Client: My target is an ArsR family transcriptional regulator from Kribbella: MSKPAMIHVTYIETTPEKLWEALTSGAFTQLYWFGRRIESDWTVGSPVRFYDSADDSLTDSGEVLLYDEPKTLAYTFKNEFLEARADEAPGRVTFTIEPAGKNVVKLQVVHDEIAEDTVEGWRNGWAPILANLKTYLETNRTLEITFS

My starting design is a 66-residue minibinder: LNNYLYFLMFRMPPKLLQILLAIAKARKAGGKSKKAAKAMRKFTAEQRERVREALAEYERQDREEQ

The two are predicted to dock like this:
């Protein structure tokens, strides 16, 4: 039996190097990831931390598992501010980048080591982020997504 | 499990989401949260509106998933 996983695949008009920068730089993540700024020394075993840009509060954290620029990035991922999730084990997020044509890359995001009943939730959380990433890389604009 | 929560976890400021969830939990139990009410009074009008809008959708989706 395979372990539960959220898997998202998209194609983006960009280069592997530009996509890598967008995934690893808090200056970029805060734009498409709804104000969440990623920070890490980007060495295997070093912390990965996400902060809310409005008040610099810690939102999520993990540890770098793989940094194979510009092909594969992996880190663990745990929510750091909801009491109901304090006892959850960190999940694993893996970004895989493949050239897929002239100025086109294929991005695969796998979020696994998660409970089966959370898979659809994580898919719903990732979808607007990844759509916004694609829009930003292709247009230099972000989506006007509402909560309702 | 309310899948709309994950949408909020990735984009809502932590303080606002924590208060949203406290309100939703209290309402589901038939009551009110004094701590959440106090926190809401300290929020700006924009923050309160953001919580109200997200809370309405959160509670709507929670009912659909029941």
């Amino acid at each position: 039996m395979s372990k539960p996983a959220m898997i998202h695949v998209t194609y983006i008009e960009t280069t592997p190097e530009k996509l890598w920068e967008a995934l690893t730089s808090g200056a970029f993540t805060q734009l498409y990831w709804f104000g969440r700024r990623i920070e890490s020394d980007w060495t295997v075993g070093s912390p990965v931390r996400f902060y809310d840009s409005a008040d610099d509060s810690l939102t999520d954290s993990g540890e770098v598992l793989l940094y194979d620029e510009p092909k594969t990035l992996a880190y663990t991922f745990k929510n750091e501010f909801l009491e109901a999730r304090a006892d959850e084990a960190p999940g694993r997020v893996t970004f895989t980048i493949e050239p897929a044509g002239k100025n086109v890359v294929k991005l695969q995001v796998v979020h696994d080591e998660i409970a089966e009943d959370t898979v659809e939730g994580w898919r719903n959380g990732w979808a607007p982020i990844l759509a916004n990433l694609k829009t930003y890389l292709e247009t230099n604009r972000t989506l006007e997504i509402t909560f309702s | 499990l309310n899948n709309y929560l994950y949408f909020l976890m990735f984009r809502m400021p932590p303080k606002l989401l924590q208060i949203l969830l406290a309100i939703a939990k209290a309402r589901k139990a038939g009551g009110k949260s004094k701590k959440a009410a106090k926190a809401m009074r300290k929020f700006t009008a924009e923050q309160r509106e953001r919580v109200r809008e997200a809370l309405a959708e959160y509670e709507r989706q929670d009912r659909e998933e029941q």

How does it sit?

Consultant: None of these binders has been made or assayed, so structures and outcomes alike are predictions. The binder's first helix supplies most of the interface. Its F10 nestles among target F77, W122, G125, W126 and I129, with binder Y6 and M9 also against target W122. Binder Y4, F7, L8 and R11 meet the target's tail around I145 and F147, while the second helix covers target F81 and L82.

Client: Would Y6W+M9F tighten or loosen the grip on the target?

Consultant: Loosen it greatly, the predictions say. Binder Y6 starts out hydrogen-bonded to target R85, with M9 against target N79, L82, R85 and W122. The variant has no reliable placement. Bulkier rings may crowd this shared surface, but neither mutation can be blamed separately.

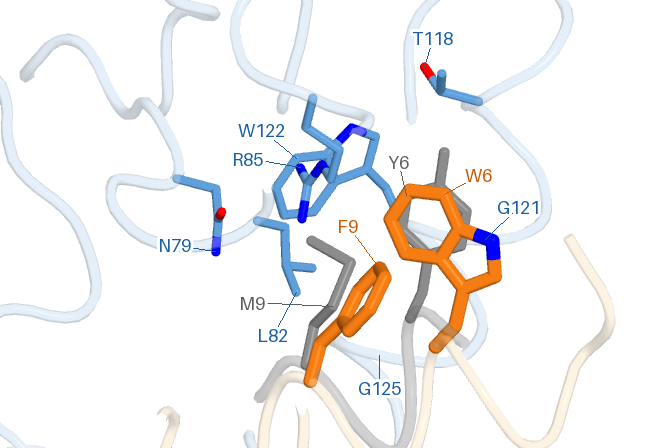
Y6W+M9F near target L82, R85 and W122, with old side chains gray, new ones orange and target residues blue. Here and below, any dashes link polar atoms that lie close in one sampled model; the description keeps to bonds found in a majority of the models.

Client: Is N3V+L8R something I'd regret ordering, binding-wise?

Consultant: Probably; predicted binding gets far worse. Binder N3 originally hydrogen-bonds to the backbone of target G121, and L8 rests on target F147. Valine's side chain cannot make that bond, and arginine puts charge into a greasy contact. Either might explain why no dependable pose emerges.

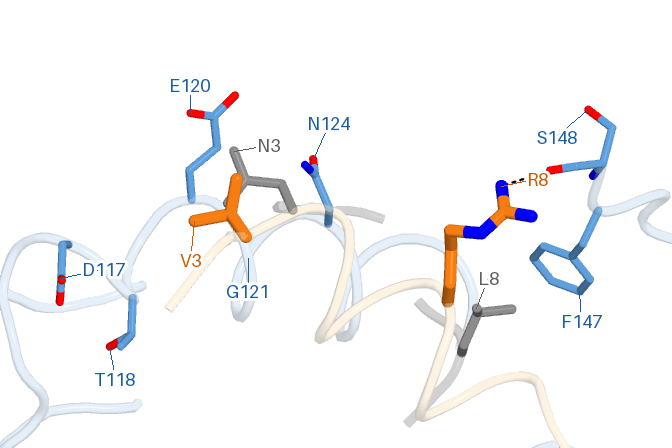
N3V+L8R beside target E120, G121 and F147.

Client: For my report, what is the expected effect of P14I+Q18Y?

Consultant: It is expected to diminish binding. Both positions still touch target F81, but isoleucine gives up proline's packing against target D52 and T59, while gaining a backbone hydrogen bond to D52. Binder N3 also loses its bond to target G121, so the cost may be spread out.

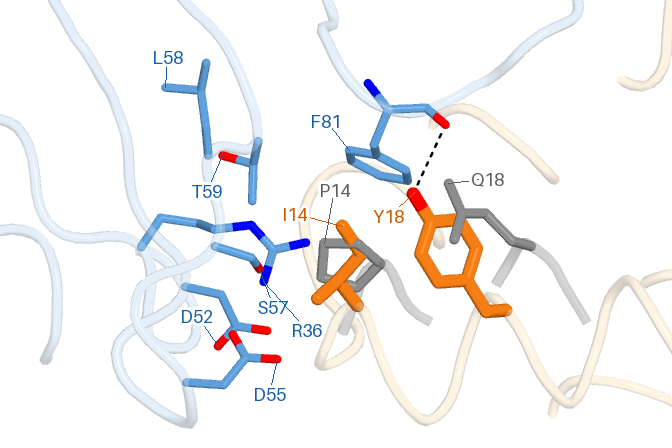
P14I+Q18Y with target D52, T59 and F81.

Client: Would Y4L+L5D tighten or loosen the grip?

Consultant: Loosen it, as modelled. Binder Y4 lies against target F147 and bonds to its backbone; leucine does neither. Binder L5 only grazes target L82 and R85, and aspartate finds no lasting partner. Losing the hold on the target's tail is a plausible cause.

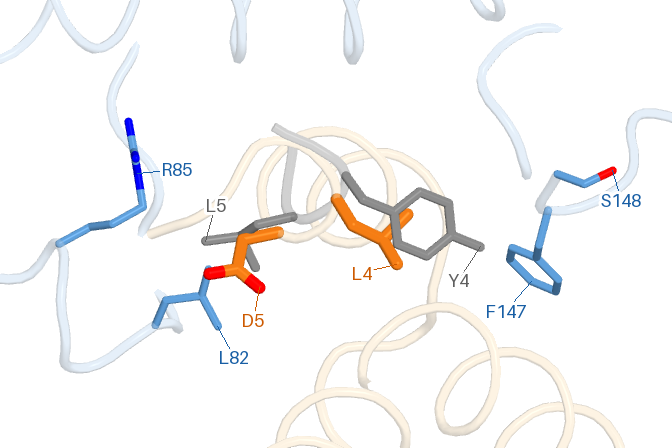
Y4L+L5D near target L82, R85 and F147.

Client: Would I regret ordering L8W+P14T?

Consultant: Not really; predicted binding is about the same. Tryptophan loses leucine's contact with target F147, while threonine adds hydrogen bonds to target D52 and D55. The binder shifts, and gains may offset losses. The starting design remains the best design so far.

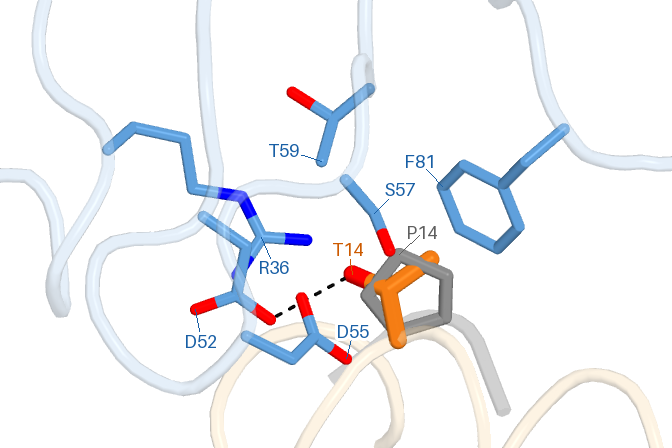
P14T among target D52, D55, S57 and T59.

Client: In short, what should Y4F+R11I do to binding?

Consultant: It is expected to have little effect. Phenylalanine still meets target F147, and isoleucine still meets target F34 and I145. The hydrogen bonds to the tail's backbone disappear, suggesting they are dispensable while the packing survives.

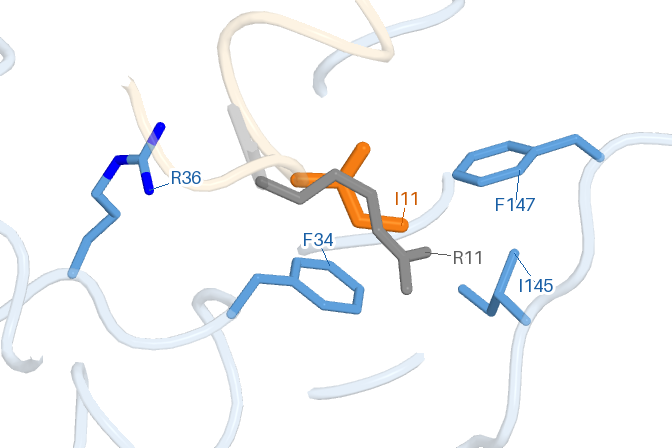
R11I beside target F34, I145 and F147.

Client: Does P13R+L17G tighten or loosen the hold?

Consultant: It is predicted to loosen it sharply. Binder P13 only brushes target R36 and D52, whereas L17 covers target F81 and L82. The variant cannot be placed with confidence. Glycine removes a hydrophobic side chain and tends to destabilize helices, making it a suspect, though the pair doesn't isolate it.

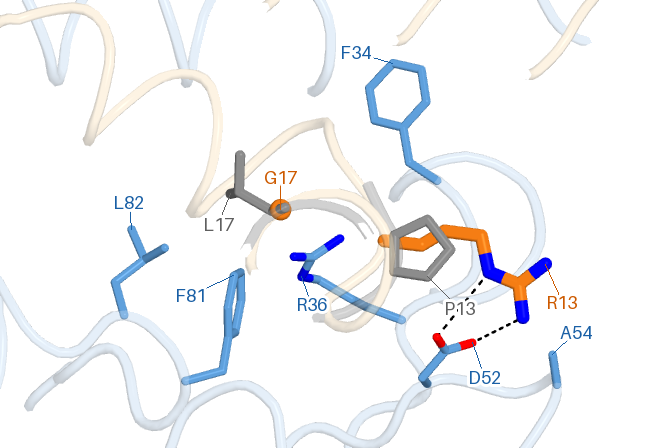
P13R+L17G near target D52, F81 and L82.

Client: Is M9R an order I'd regret?

Consultant: Probably; computed binding gets worse. Arginine keeps methionine's contacts with target N79, L82 and W122 and forms a salt bridge with target E88. But it also sits close to the positive target R85, and that repulsion may outweigh the bridge.

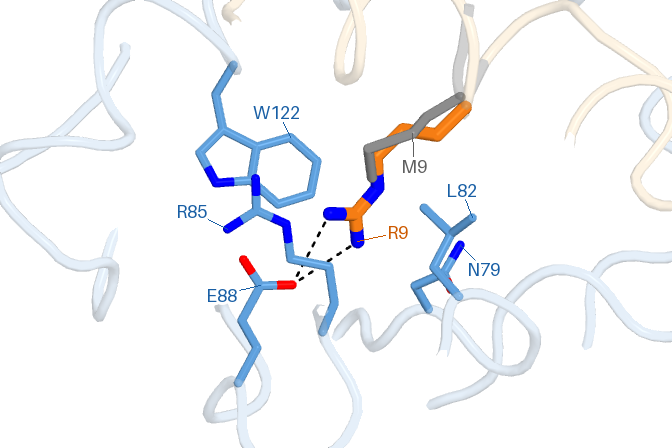
M9R among target N79, R85, E88 and W122.

Client: What effect should I report for F7V+R11K?

Consultant: Essentially no expected change. Valine leaves target P128 and I145 for N124, while retaining F147. Lysine keeps target F34 and trades the packing and hydrogen bond at I145 for contact with F147. This edge of the site seems to accept several arrangements.

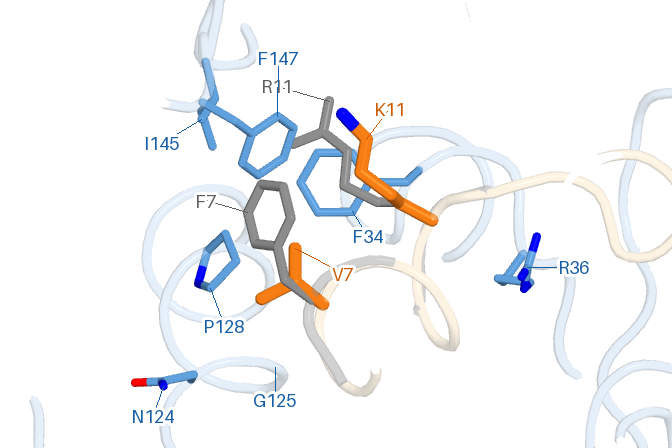
F7V+R11K with target F34, N124, P128 and F147.

Client: Would R11I alone tighten or loosen the grip?

Consultant: Neither, going by the prediction. Isoleucine stays on target F34 and swaps I145 for F147, losing arginine's hydrogen bond. Nonpolar packing appears sufficient here, although a new salt bridge from binder K15 to target D55 may compensate. The starting design stays in place.

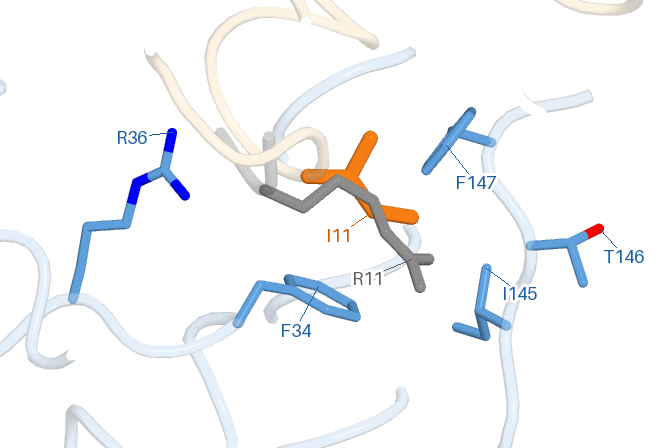
R11I near target F34, I145 and F147.

Client: Would I regret K15R+Q61H, binding-wise?

Consultant: No, it improves predicted binding and becomes the best design so far, so both mutations carry forward. Neither position touches the target steadily, before or after. Elsewhere, binder M12 and R50 gain contact with target F147 as Y4 loses it, and binder L5 settles on target L82. The contacts don't clearly explain the gain.

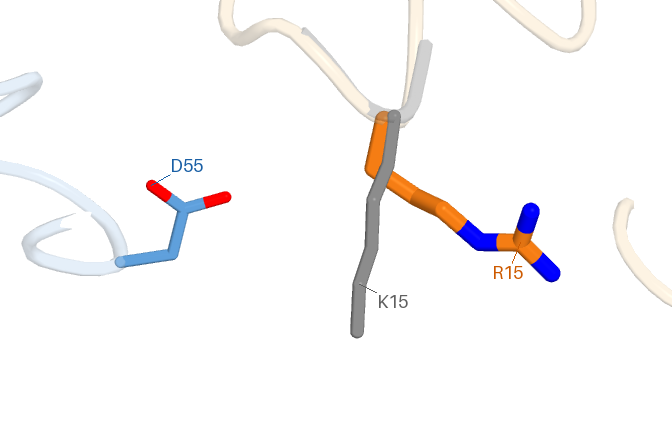
K15R and target D55.

Client: What is the expected effect of adding Y6W+R11V?

Consultant: It is expected to diminish binding severely. Tryptophan keeps tyrosine's neighbours but loses the hydrogen bond to target R85. Valine touches only target F34, letting go of I145 and T146. Both variants containing Y6W fare very badly, which casts suspicion on it, but valine's short reach could contribute.

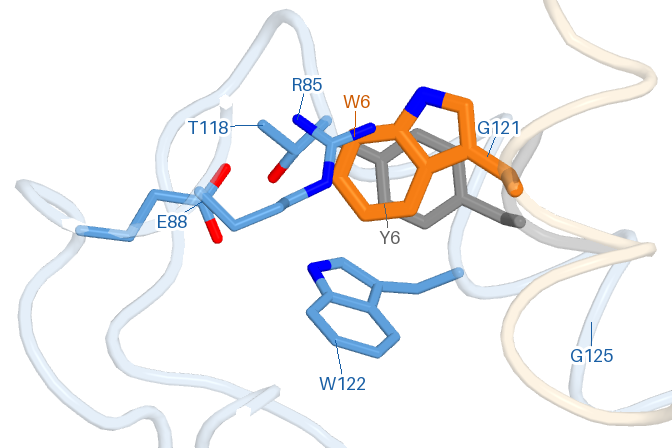
Y6W among target R85, T118, G121 and W122.

Client: Would L5V+P13R tighten or loosen the grip?

Consultant: Neither, by the modelling. Arginine makes a salt bridge with target D52, which proline hardly reaches, while valine and binder L21 draw back from target L82. These effects may cancel. Tolerance of P13R here also points toward L17G as the earlier problem.

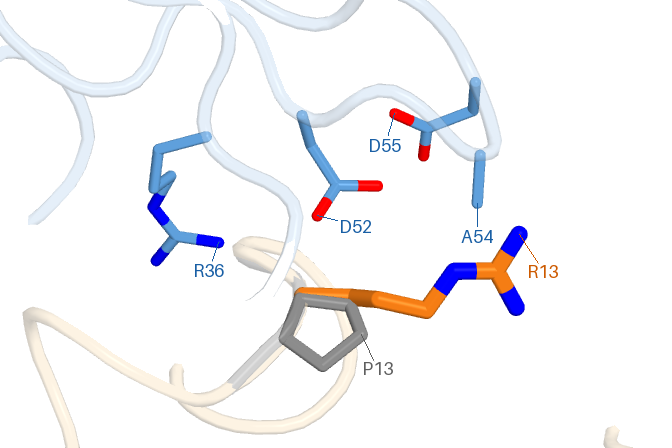
P13R beside target D52 and A54.

Client: Is Y4F+F10M something I'd regret ordering?

Consultant: Not really; expected binding is roughly unchanged. Methionine reaches the same target residues as F10, including F77, W122 and W126, and adds a backbone hydrogen bond to target W33. A flexible hydrophobic chain seems an adequate substitute. At binder position 4, packing on target F147 replaces a bond to target S148.

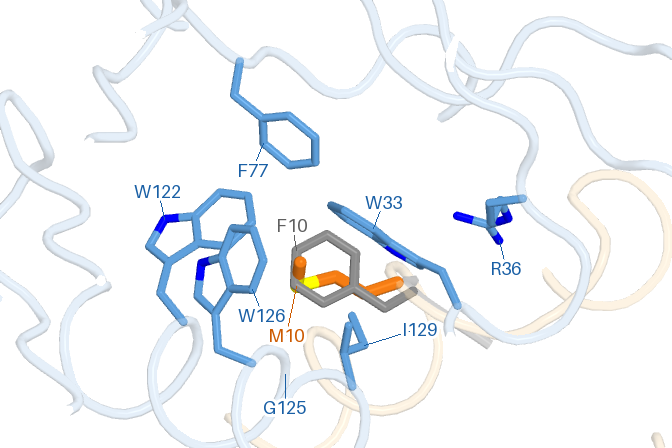
F10M among target W33, F77, W122 and W126.

Client: I need a short answer on R50E: what is its expected effect?

Consultant: It is expected to enhance binding, and it joins the best design so far. This residue in the binder's fourth helix touches target F147 as either arginine or glutamate. Binder F7 regains target I145, and binder R11 moves its packing to target F147. Reversing the charge may help the tail settle, but no new salt bridge explains it.

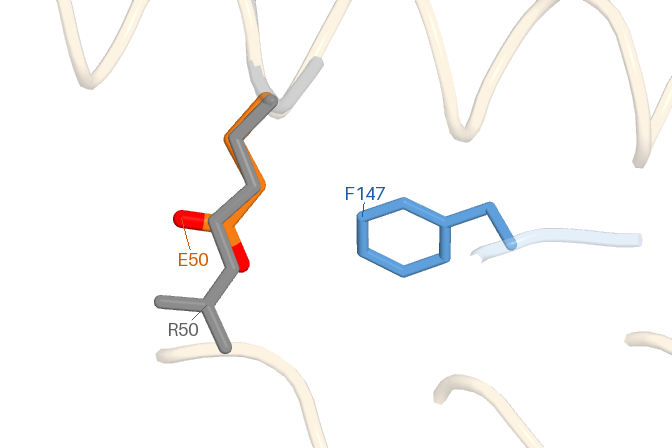
R50E next to target F147.

Client: On that background, would M9R tighten or loosen the grip?

Consultant: Loosen it, as computed. Arginine again pairs with target E88 while lying close to target R85, and binder Y6 loses its hydrogen bond to that R85. The neighbouring positive charges again look costly compared with neutral methionine.

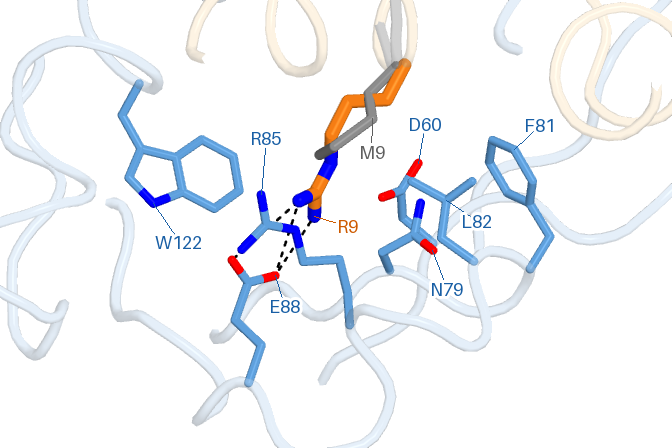
M9R with target D60, R85, E88 and W122.

Client: Would I regret ordering F10R?

Consultant: Probably; modelled binding gets worse. Arginine contacts the same target residues as phenylalanine, including F77, W122, W126 and I129. That likely buries a charge in a hydrophobic pocket, with no acidic partner to repay the loss of water.

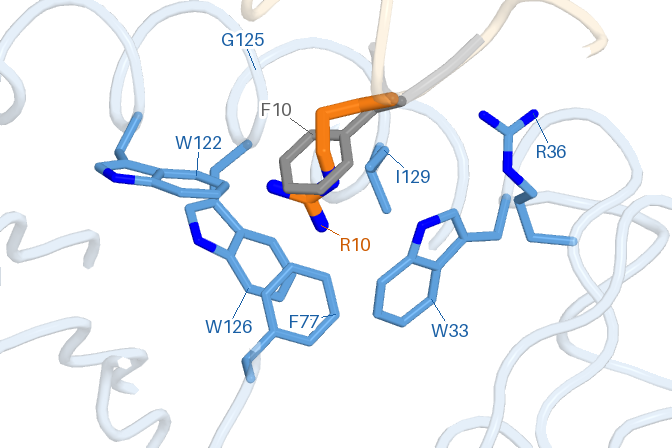
F10R among target F77, W122, W126 and I129.

Client: And for the report, what should L8R+M12I do?

Consultant: It is expected to diminish binding greatly. Binder L8 and M12 both lean on target F147, and M12's backbone bonds to target R36. With the mutations, there is no trustworthy bound arrangement. That echoes the other L8R variant, although branched isoleucine might also distort the binder's loop.

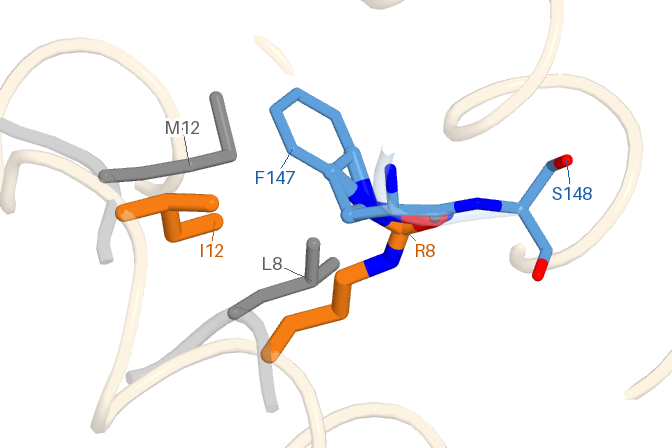
L8R+M12I near target F147 and S148.

Client: Would M9R+R11I tighten or loosen the grip?

Consultant: Tighten it, the predictions say, and both mutations are kept. Binder R9 now forms a salt bridge with target D60 and a hydrogen bond with N79, without the close approach to target R85. Binder I11 gives up the bond to target I145 and lies against F34, P128 and F147, while binder Y6 gains a bond to target E88. M9R alone is unfavorable, and R11I alone is neutral in the starting design, so the benefit seems to need both. Perhaps isoleucine lets the helix sit where arginine can reach a better partner.

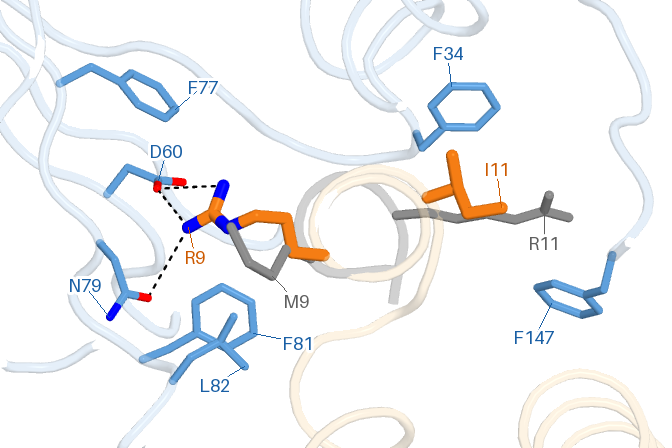
M9R+R11I with target F34, D60, N79 and F147.

Client: Which design is best overall?

Consultant: The one carrying M9R+R11I+K15R+R50E+Q61H. It is predicted to bind far better than the start, with a confidently modelled interface: LNNYLYFLRFIMPPRLLQILLAIAKARKAGGKSKKAAKAMRKFTAEQREEVREALAEYERHDREEQ

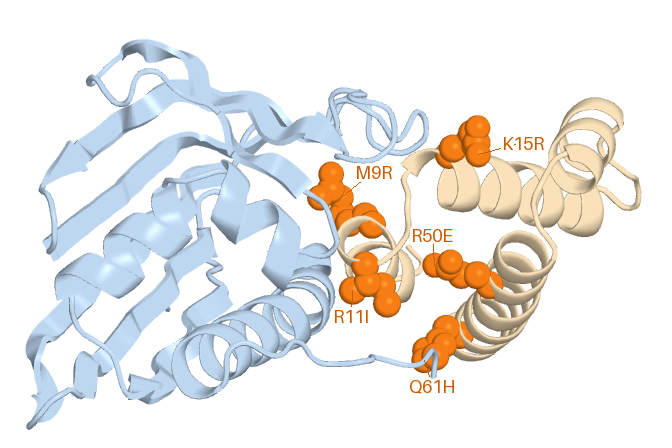
The final complex, with the target pale blue, the binder pale orange and side chains that differ from the start as orange spheres.

Client: So what does this target want from a binder?

Consultant: The predictions favor a first helix with a hydrophobic residue at position 10, phenylalanine or methionine, in the pocket around target W122. They favor keeping tyrosine at binder position 6, leucine at 8 against target F147, and leucine at 17 over target F81 and L82, though that evidence comes from paired mutations. Binder position 4 appears to suit an aromatic ring, while 7 and 13 are more forgiving.

At binder position 9, methionine is preferred unless arginine comes with isoleucine at 11 and reaches target D60. Glutamate is favored over arginine at 50, and K15R+Q61H helps as a pair, for unclear reasons.

The predictions argue against burying a charge at binder position 10, placing a positive charge beside target R85, or stripping the packing from target F81, L82 and F147. Y6W, L8R and L17G appear only in variants predicted to bind far worse, so they are best avoided.